Changes to a minibinder against a Bacillota transposase domain

The target was the Transposase IS204/IS1001/IS1096/IS1165 zinc-finger domain-containing protein from Bacillota, possibly just one domain of it.

Target sequence: MDELIKLLDKNLICKSTKISTDSIYFYVESTRKNCTCPNCQMVSSRTHSRYKRSFQDLPIQEKKVIITLMNRKMFCDNPLCDRTTFAEYFSFIDSKAKKLED

Starting binder: DMEMFRLMLRLFIAIDDFFENGDEENLVKVLDRVAKKSAEAAMKFVIAMMKEEKDKKKLRKLKDVLKNHEKVADAFDEYEDEFDEHLDSLN

The two are predicted to dock like this:
């Protein structure tokens, strides 16, 4: 499953997969040790918090496709930056920019 | 690459359904679609799923499908020994 999840974003790993009659669930998390602050571009390695975020992709063969990400909010390590924290970014999230989040 | 993700996910579902319900026709069609883009990618994924299956009867049926498929049979030749090792390790 990791090879399949790498097609979404190379920085993801699949922690588990559940297949049911009407749905496929992927539980994924980051492989990155550190993240770059989008405001000041300084590399940051300290995790502030973790939170689940779920995305529904297009159905495949009448099964719902649900991707649940254990996302991270990071501290910005730059004391001169206007941001205290920032969310870790993944490229597949932008490809779904028009989808509703629930 | 969301398009390739969705195509490989169709292959995953087709293999799983083949193991559970024996739907060879759909597996052949989906293998054909993936193999048009890359027979190597299709075969690497099939081999990864094969290693998780422990039922020898299901695996022998899968082997027959792979050996007879126009677009993947040549790629399967490179993995046949690995496939047979897995089969021999069962039971």
């Amino acid at each position: 499953m990791d090879e399949l999840i790498k097609l979404l974003d190379k920085n993801l790993i699949c922690k588990s997969t559940k297949i049911s009659t009407d749905s496929i669930y992927f539980y994924v998390e980051s492989t990155r040790k550190n993240c770059t602050c989008p405001n000041c571009q300084m590399v940051s390695s300290r995790t502030h918090s973790r939170y689940k975020r779920s995305f529904q992709d297009l159905p495949i063969q009448e099964k719902k496709v649900i991707i649940t990400l254990m996302n991270r909010k990071m501290f910005c390590d730059n004391p001169l930056c206007d941001r205290t924290t920032f969310a870790e970014y993944f490229s597949f999230i932008d490809s779904k920019a028009k989808k509703l989040e629930d | 690459d969301m398009e390739m993700f969705r195509l490989m996910l169709r292959l995953f579902i087709a293999i799983d359904d083949f193991f559970e319900n024996g739907d060879e026709e759909n597996l052949v069609k989906v293998l054909d679609r993936v193999a048009k883009k890359s027979a190597e990618a299709a075969m690497k994924f099939v081999i990864a799923m094969m290693k998780e299956e422990k039922d020898k009867k299901k695996l022998r049926k899968l082997k027959d499908v792979l050996k007879n498929h126009e677009k993947v049979a040549d790629a399967f030749d490179e993995y046949e020994d690995e496939f047979d090792e897995h089969l021999d390790s069962l039971n």

Every structure here, and every verdict on whether binding rose, fell or held, was computed rather than measured.

1. When introduced into the starting binder, F12L had no clear effect on predicted binding. In the binder's first helix, F12 lay against the target's M1 and I19, and leucine reached the same residues. A smaller hydrophobic side chain apparently served as well as the ring in this setting. The starting design remained the running best.

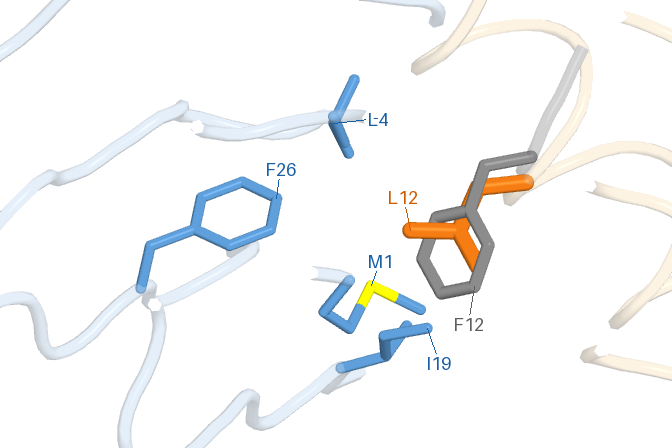
F12L near target M1, L4, I19 and F26, with the old side chain in gray, the new one in orange and target residues in blue. Throughout, dashed lines are the polar contacts of just the one model drawn; only those that persist from model to model count as bonds in the text.

2. Here's what D16E did in the prediction: it left affinity about the same. Neither aspartate nor glutamate at this first-helix position held a steady contact with the target. The change kept the charge and added a little reach but found no partner, and it was not kept.

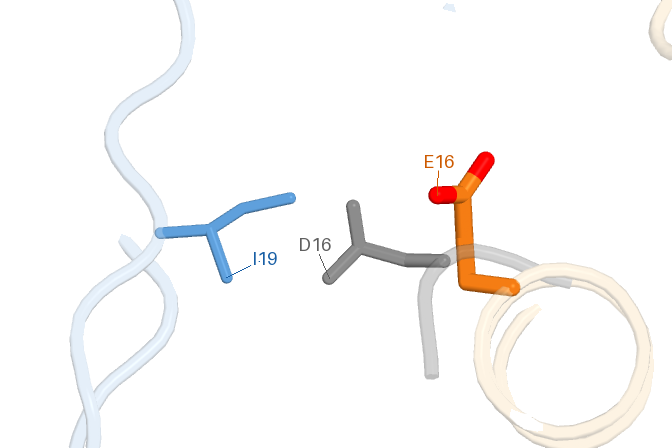
D16E beside target I19.

3. N26F, in the binder's second helix, was expected to leave affinity roughly intact. Asparagine only grazed Q61 in a target loop, whereas phenylalanine rested against it. Laying a ring on an outlying polar residue probably buries little useful hydrophobic surface. The binder kept N26.

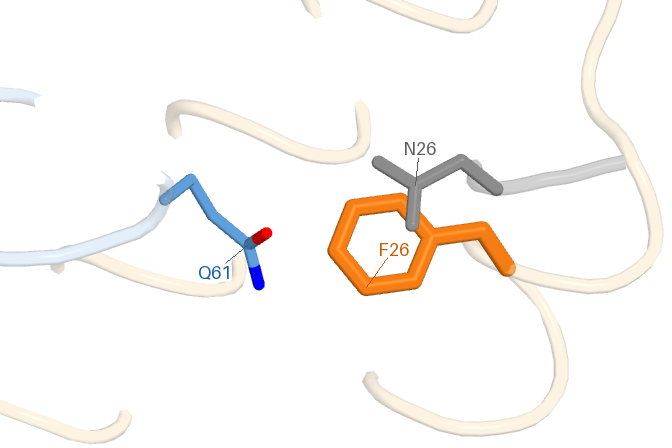
N26F beside target Q61.

4. Introducing I13N made little difference to predicted binding. The first-helix isoleucine had touched target I24, I60 and Q61. Asparagine gave up I24, stayed against I60, reached K63 and hydrogen-bonded to Q61 and K63. Binder N26 also gained a hydrogen bond to Q61, while binder R6 lost contact with I60. The polar gains may have offset the hydrophobic losses, and the change was dropped.

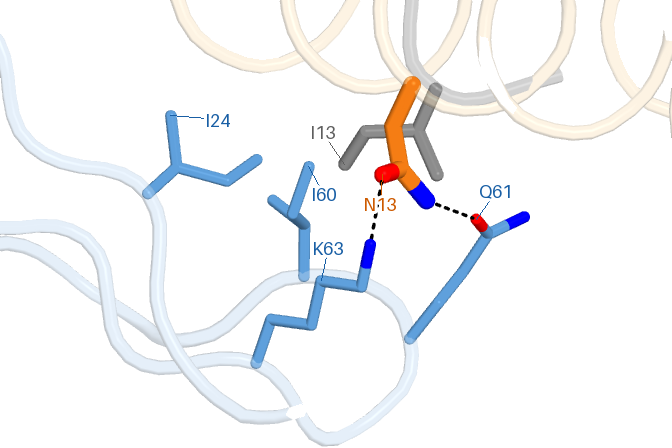
I13N with target I24, I60, Q61 and K63.

5. As for F45L, it raised predicted affinity. In the binder's third helix, phenylalanine had only brushed target L4, while leucine settled against target M1. The first helix gained contacts too: R6 hydrogen-bonded to the backbone of target L58, F12 reached target I24, and D16 met target I19. The smaller side chain may have let the whole binder seat more closely. This variant became the running best.

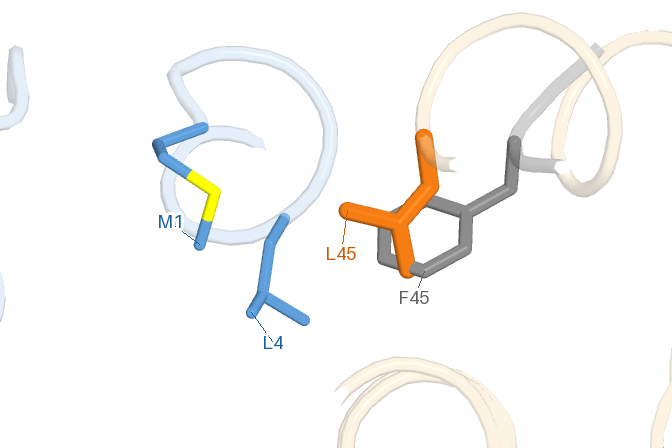
F45L with target M1 and L4.

6. R10S was expected to lower affinity relative to the running best. The first-helix arginine had lain along target I60, and serine instead made a backbone hydrogen bond with target Q61. Binder I13 picked up I60 and binder N26 bonded to Q61, but R6 lost its bond to the target's L58 backbone, D16 left target I19, and K44 left target E3. Those scattered losses may have mattered more than the local exchange. R10 stayed.

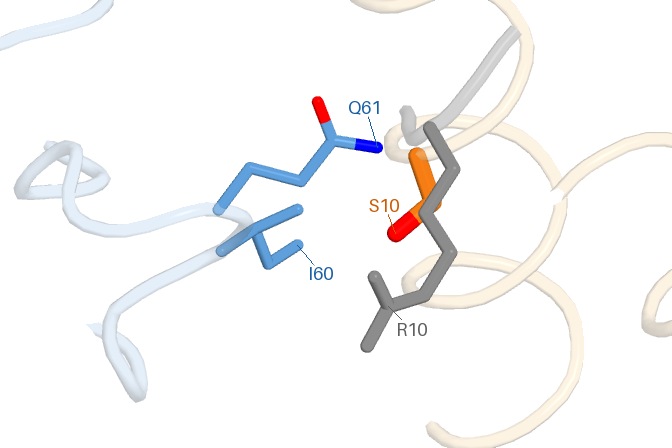
R10S with target I60 and Q61.

7. When introduced into the running best, A48L severely impaired predicted binding. The third-helix alanine had sat just within reach of target M1. With leucine there, the binder could not be placed reliably on the target, so there were no new contacts to interpret. Crowding near M1 was one possible cause. The change was discarded.

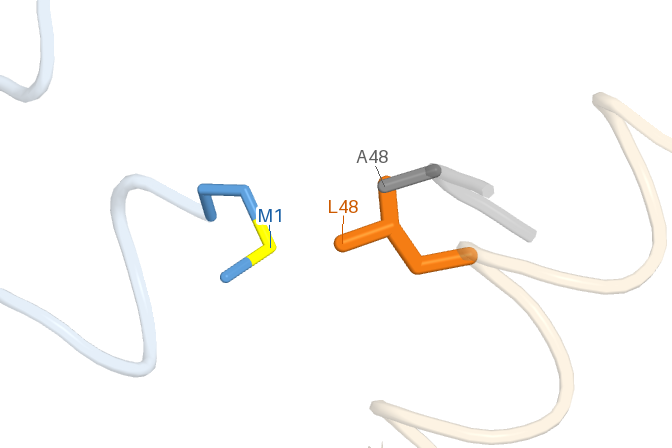
A48L beside target M1.

8. Here's what F5V did: it lowered predicted affinity. From the first helix, the phenylalanine ring had covered L4, L7 and L8, a row of leucines on a target helix. The valine variant gave no trustworthy model of the complex, so any explanation was tentative, but a short, branched side chain would struggle to cover the same patch. F5 was retained.

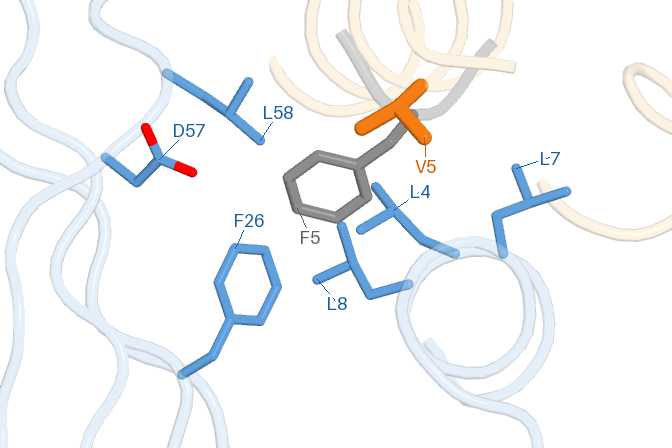
F5V with target L4, L7, L8, F26, D57 and L58.

9. F12L, this time in the binder carrying F45L, was expected to raise affinity. Phenylalanine had touched target M1, I19 and I24; leucine kept M1 and I19 and exchanged I24 for F26, another strand residue. Binder R10 gained a hydrogen bond to target Q61, and binder M49 came against target M1. The same change had been neutral in variant 1, so its benefit appeared to depend on L45, which shared M1 as a partner. F12L/F45L became the running best.

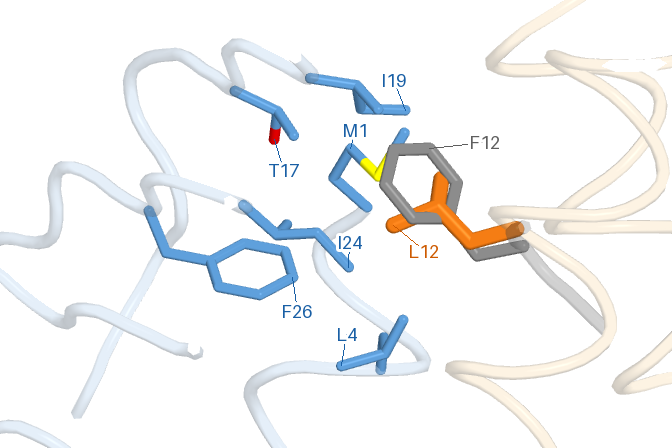
F12L with target M1, L4, T17, I19, I24 and F26.

10. Putting M49Q into this binder weakened predicted binding. The third-helix methionine had nestled against target M1, which glutamine scarcely reached, and binder R10 lost its hydrogen bond to target Q61. Glutamine is similar in length but ends in a polar amide, probably a poorer neighbor for a greasy methionine. M49 was kept.

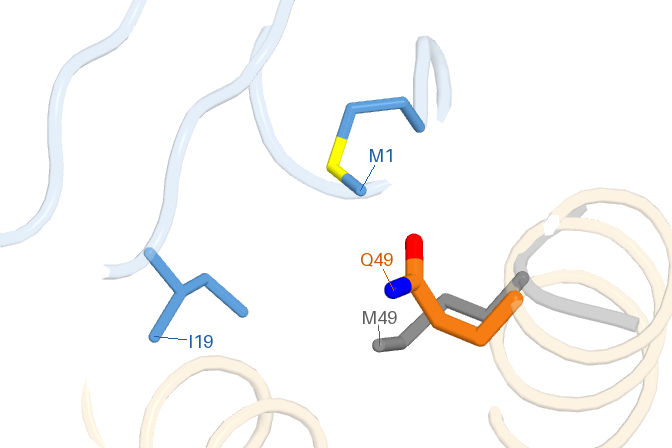
M49Q with target M1 and I19.

11. The predicted result of R6L was a large drop in affinity. From the first helix, arginine had hydrogen-bonded to the backbone of target L58 and P59 while lying against L58 and I60. Leucine, which has no side-chain donor, made only glancing contact with I60. Binder L9 also lost target V65, and R10 lost its bond to target Q61. Arginine likely suited this loop because it offered both a long nonpolar stem and donors for backbone carbonyls. The change was rejected.

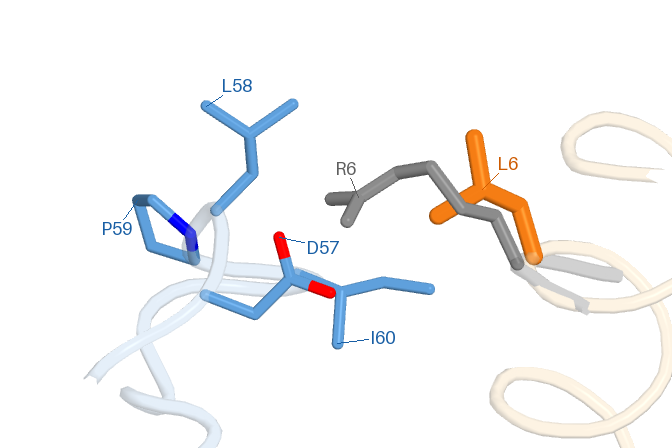
R6L with target D57, L58, P59 and I60.

12. F5V, tried now on the F12L/F45L binder, was expected to lower affinity. Valine kept target L7 and L8 and touched L58, but lost the ring's contact with L4. Although binder I13 gained target I60, R6 lost both I60 and its bond to the L58 backbone, and R10 lost its bond to target Q61. Shrinking this side chain seemed to unsettle the binder's hold on the neighboring loop as well. The running best was unchanged.

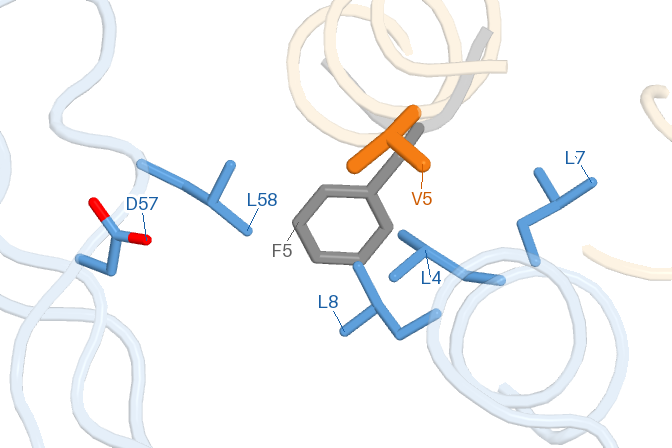
F5V with target L4, L7, L8, D57 and L58.

13. When introduced into the running best, M2R improved predicted binding. Near the start of the first helix, methionine had made only a faint contact with target L8. Arginine formed a salt bridge with D57 in the target loop, and no other contacts changed appreciably. The gain plausibly came from giving a nearby acidic residue a charged partner at little hydrophobic cost. M2R was carried forward.

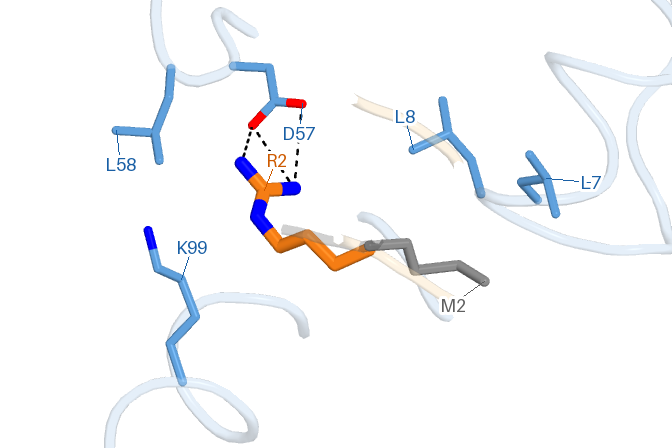
M2R with target L7, L8, D57, L58 and K99.

14. Here's what A48L did to the M2R/F12L/F45L binder: it lowered predicted affinity. Leucine made fuller contact with target M1 than alanine had, but binder L12 lost target M1 and F26, and binder L9 lost target L4. The extra bulk seemed to win a local contact by displacing more useful ones on the first helix, in keeping with the crowding suspected in variant 7. Alanine stayed.

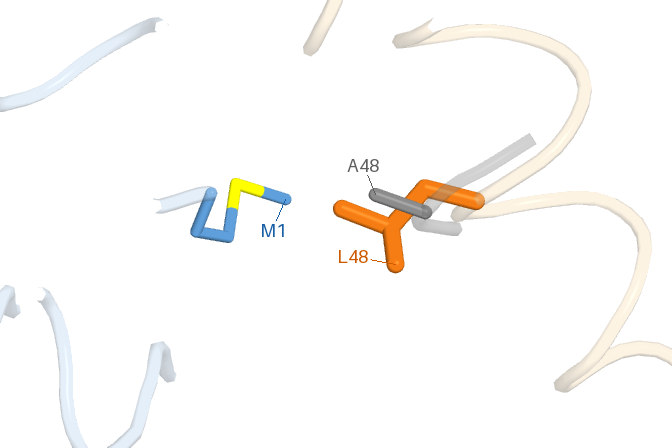
A48L beside target M1.

15. R10D was expected to leave affinity about where it was. Aspartate traded arginine's contact with target I60 for a hydrogen bond to Q61, while binder M8 gained target L7 and L12 gained target L4. So neither the positive charge nor the long side chain looked essential here. The local contacts did not explain why aspartate was tolerated when serine, on an earlier design, was not. The change was not adopted.

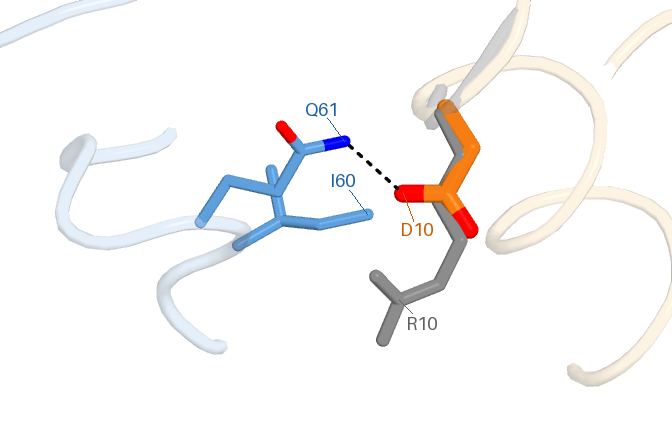
R10D with target I60 and Q61.

16. Introducing F5I sharply impaired predicted binding. Like valine, isoleucine held target L7 and L8 but missed L4. Binder R6 lost its bond to the target's L58 backbone, L9 lost target V65, and R2 ended up near the like-charged target K96. New contacts from binder M8 to target E3 and from L12 to target I24 did not compensate. Hydrophobicity alone was apparently not enough, and the reach and flat shape of a ring probably mattered. The variant was discarded.

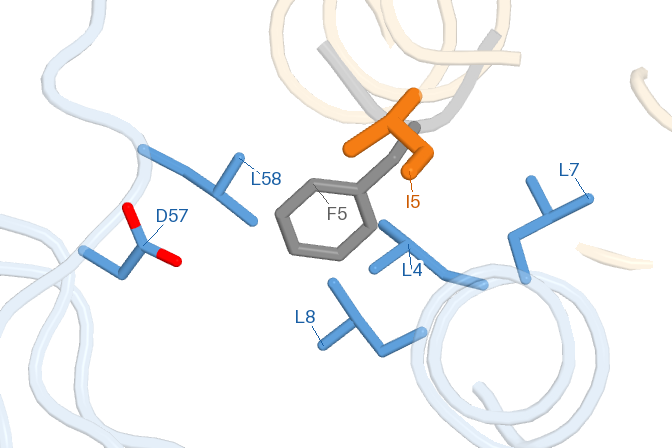
F5I with target L4, L7, L8, D57 and L58.

17. As for F5Y, it raised predicted affinity. Tyrosine preserved the ring's contacts with target L4, L7 and L8 and added a hydrogen bond to D57. Binder M8 gained target L7, R10 came against target Q61, and L12 reached target L4. Binder L9 lost target V65, as it had with F5I, so that loss was unlikely to explain the isoleucine result. Tyrosine seemed to suit a spot where a hydrophobic patch borders an acidic residue, and this variant became the running best.

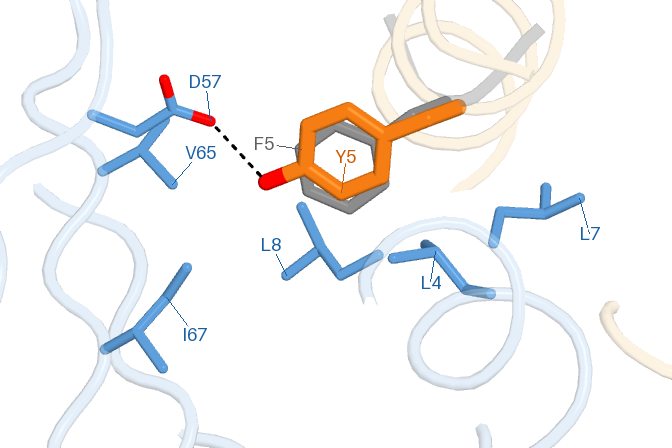
F5Y with target L4, L7, L8, D57, V65 and I67.

18. R10D, repeated with Y5 in place, was expected to leave affinity essentially intact. Arginine now lay against target I60 and Q61 and hydrogen-bonded to Q61, and aspartate kept only the hydrogen bond. Losing the rest at no clear cost suggested again that arginine's stem contributed little here. R10 remained.

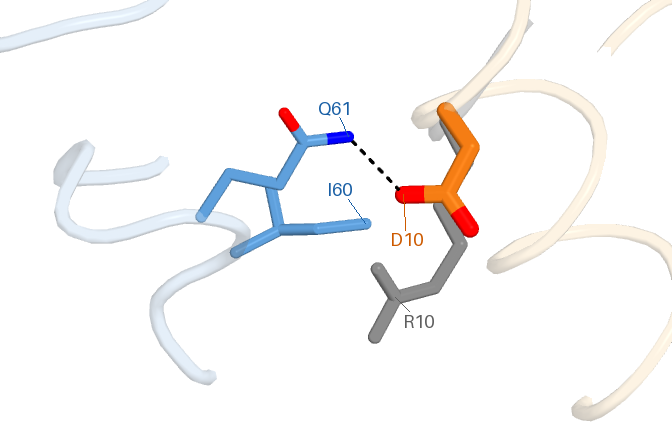
R10D with target I60 and Q61.

The overall best was variant 17, which carried M2R/F5Y/F12L/F45L. It was predicted to bind far better than the starting design, and its interface was modelled with confidence.

Final binder: DREMYRLMLRLLIAIDDFFENGDEENLVKVLDRVAKKSAEAAMKLVIAMMKEEKDKKKLRKLKDVLKNHEKVADAFDEYEDEFDEHLDSLN

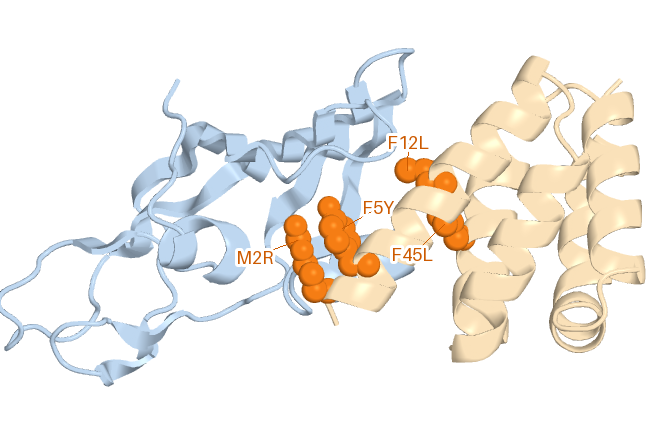
The whole final complex, with the target in pale blue, the binder in pale orange and the side chains that differ from the start as orange spheres.

The predictions favored a binder whose first helix covered the target's hydrophobic helix and strand surface while gripping the loop from D57 to Q61. Binder position 5 needed an aromatic ring across target L4, L7 and L8, with tyrosine the best tried because, by inference, it also bonded to D57. Arginine was favored at position 2, for a salt bridge to D57, and at position 6, for hydrogen bonds to the L58 and P59 backbone. Binder M4, M8 and L9 supplied further hydrophobic contact, though they were never varied.

Around target M1, the predictions favored moderate hydrophobic side chains: leucine at binder position 45, leucine at 12 once L45 was present, methionine at 49 and a small alanine at 48. Binder K44, also never varied, formed a salt bridge with target E3. Positions 13, 16 and 26 tolerated the changes tried without gaining from them, and position 10 accepted arginine or aspartate.

The choices to avoid, going by the predictions, were valine or isoleucine at 5, leucine at 6, serine at 10, added bulk at 48 and polar glutamine at 49. Several of these made a new local contact while costing others elsewhere, so the favored side chains were those that fitted their own site and left the wider interface in place.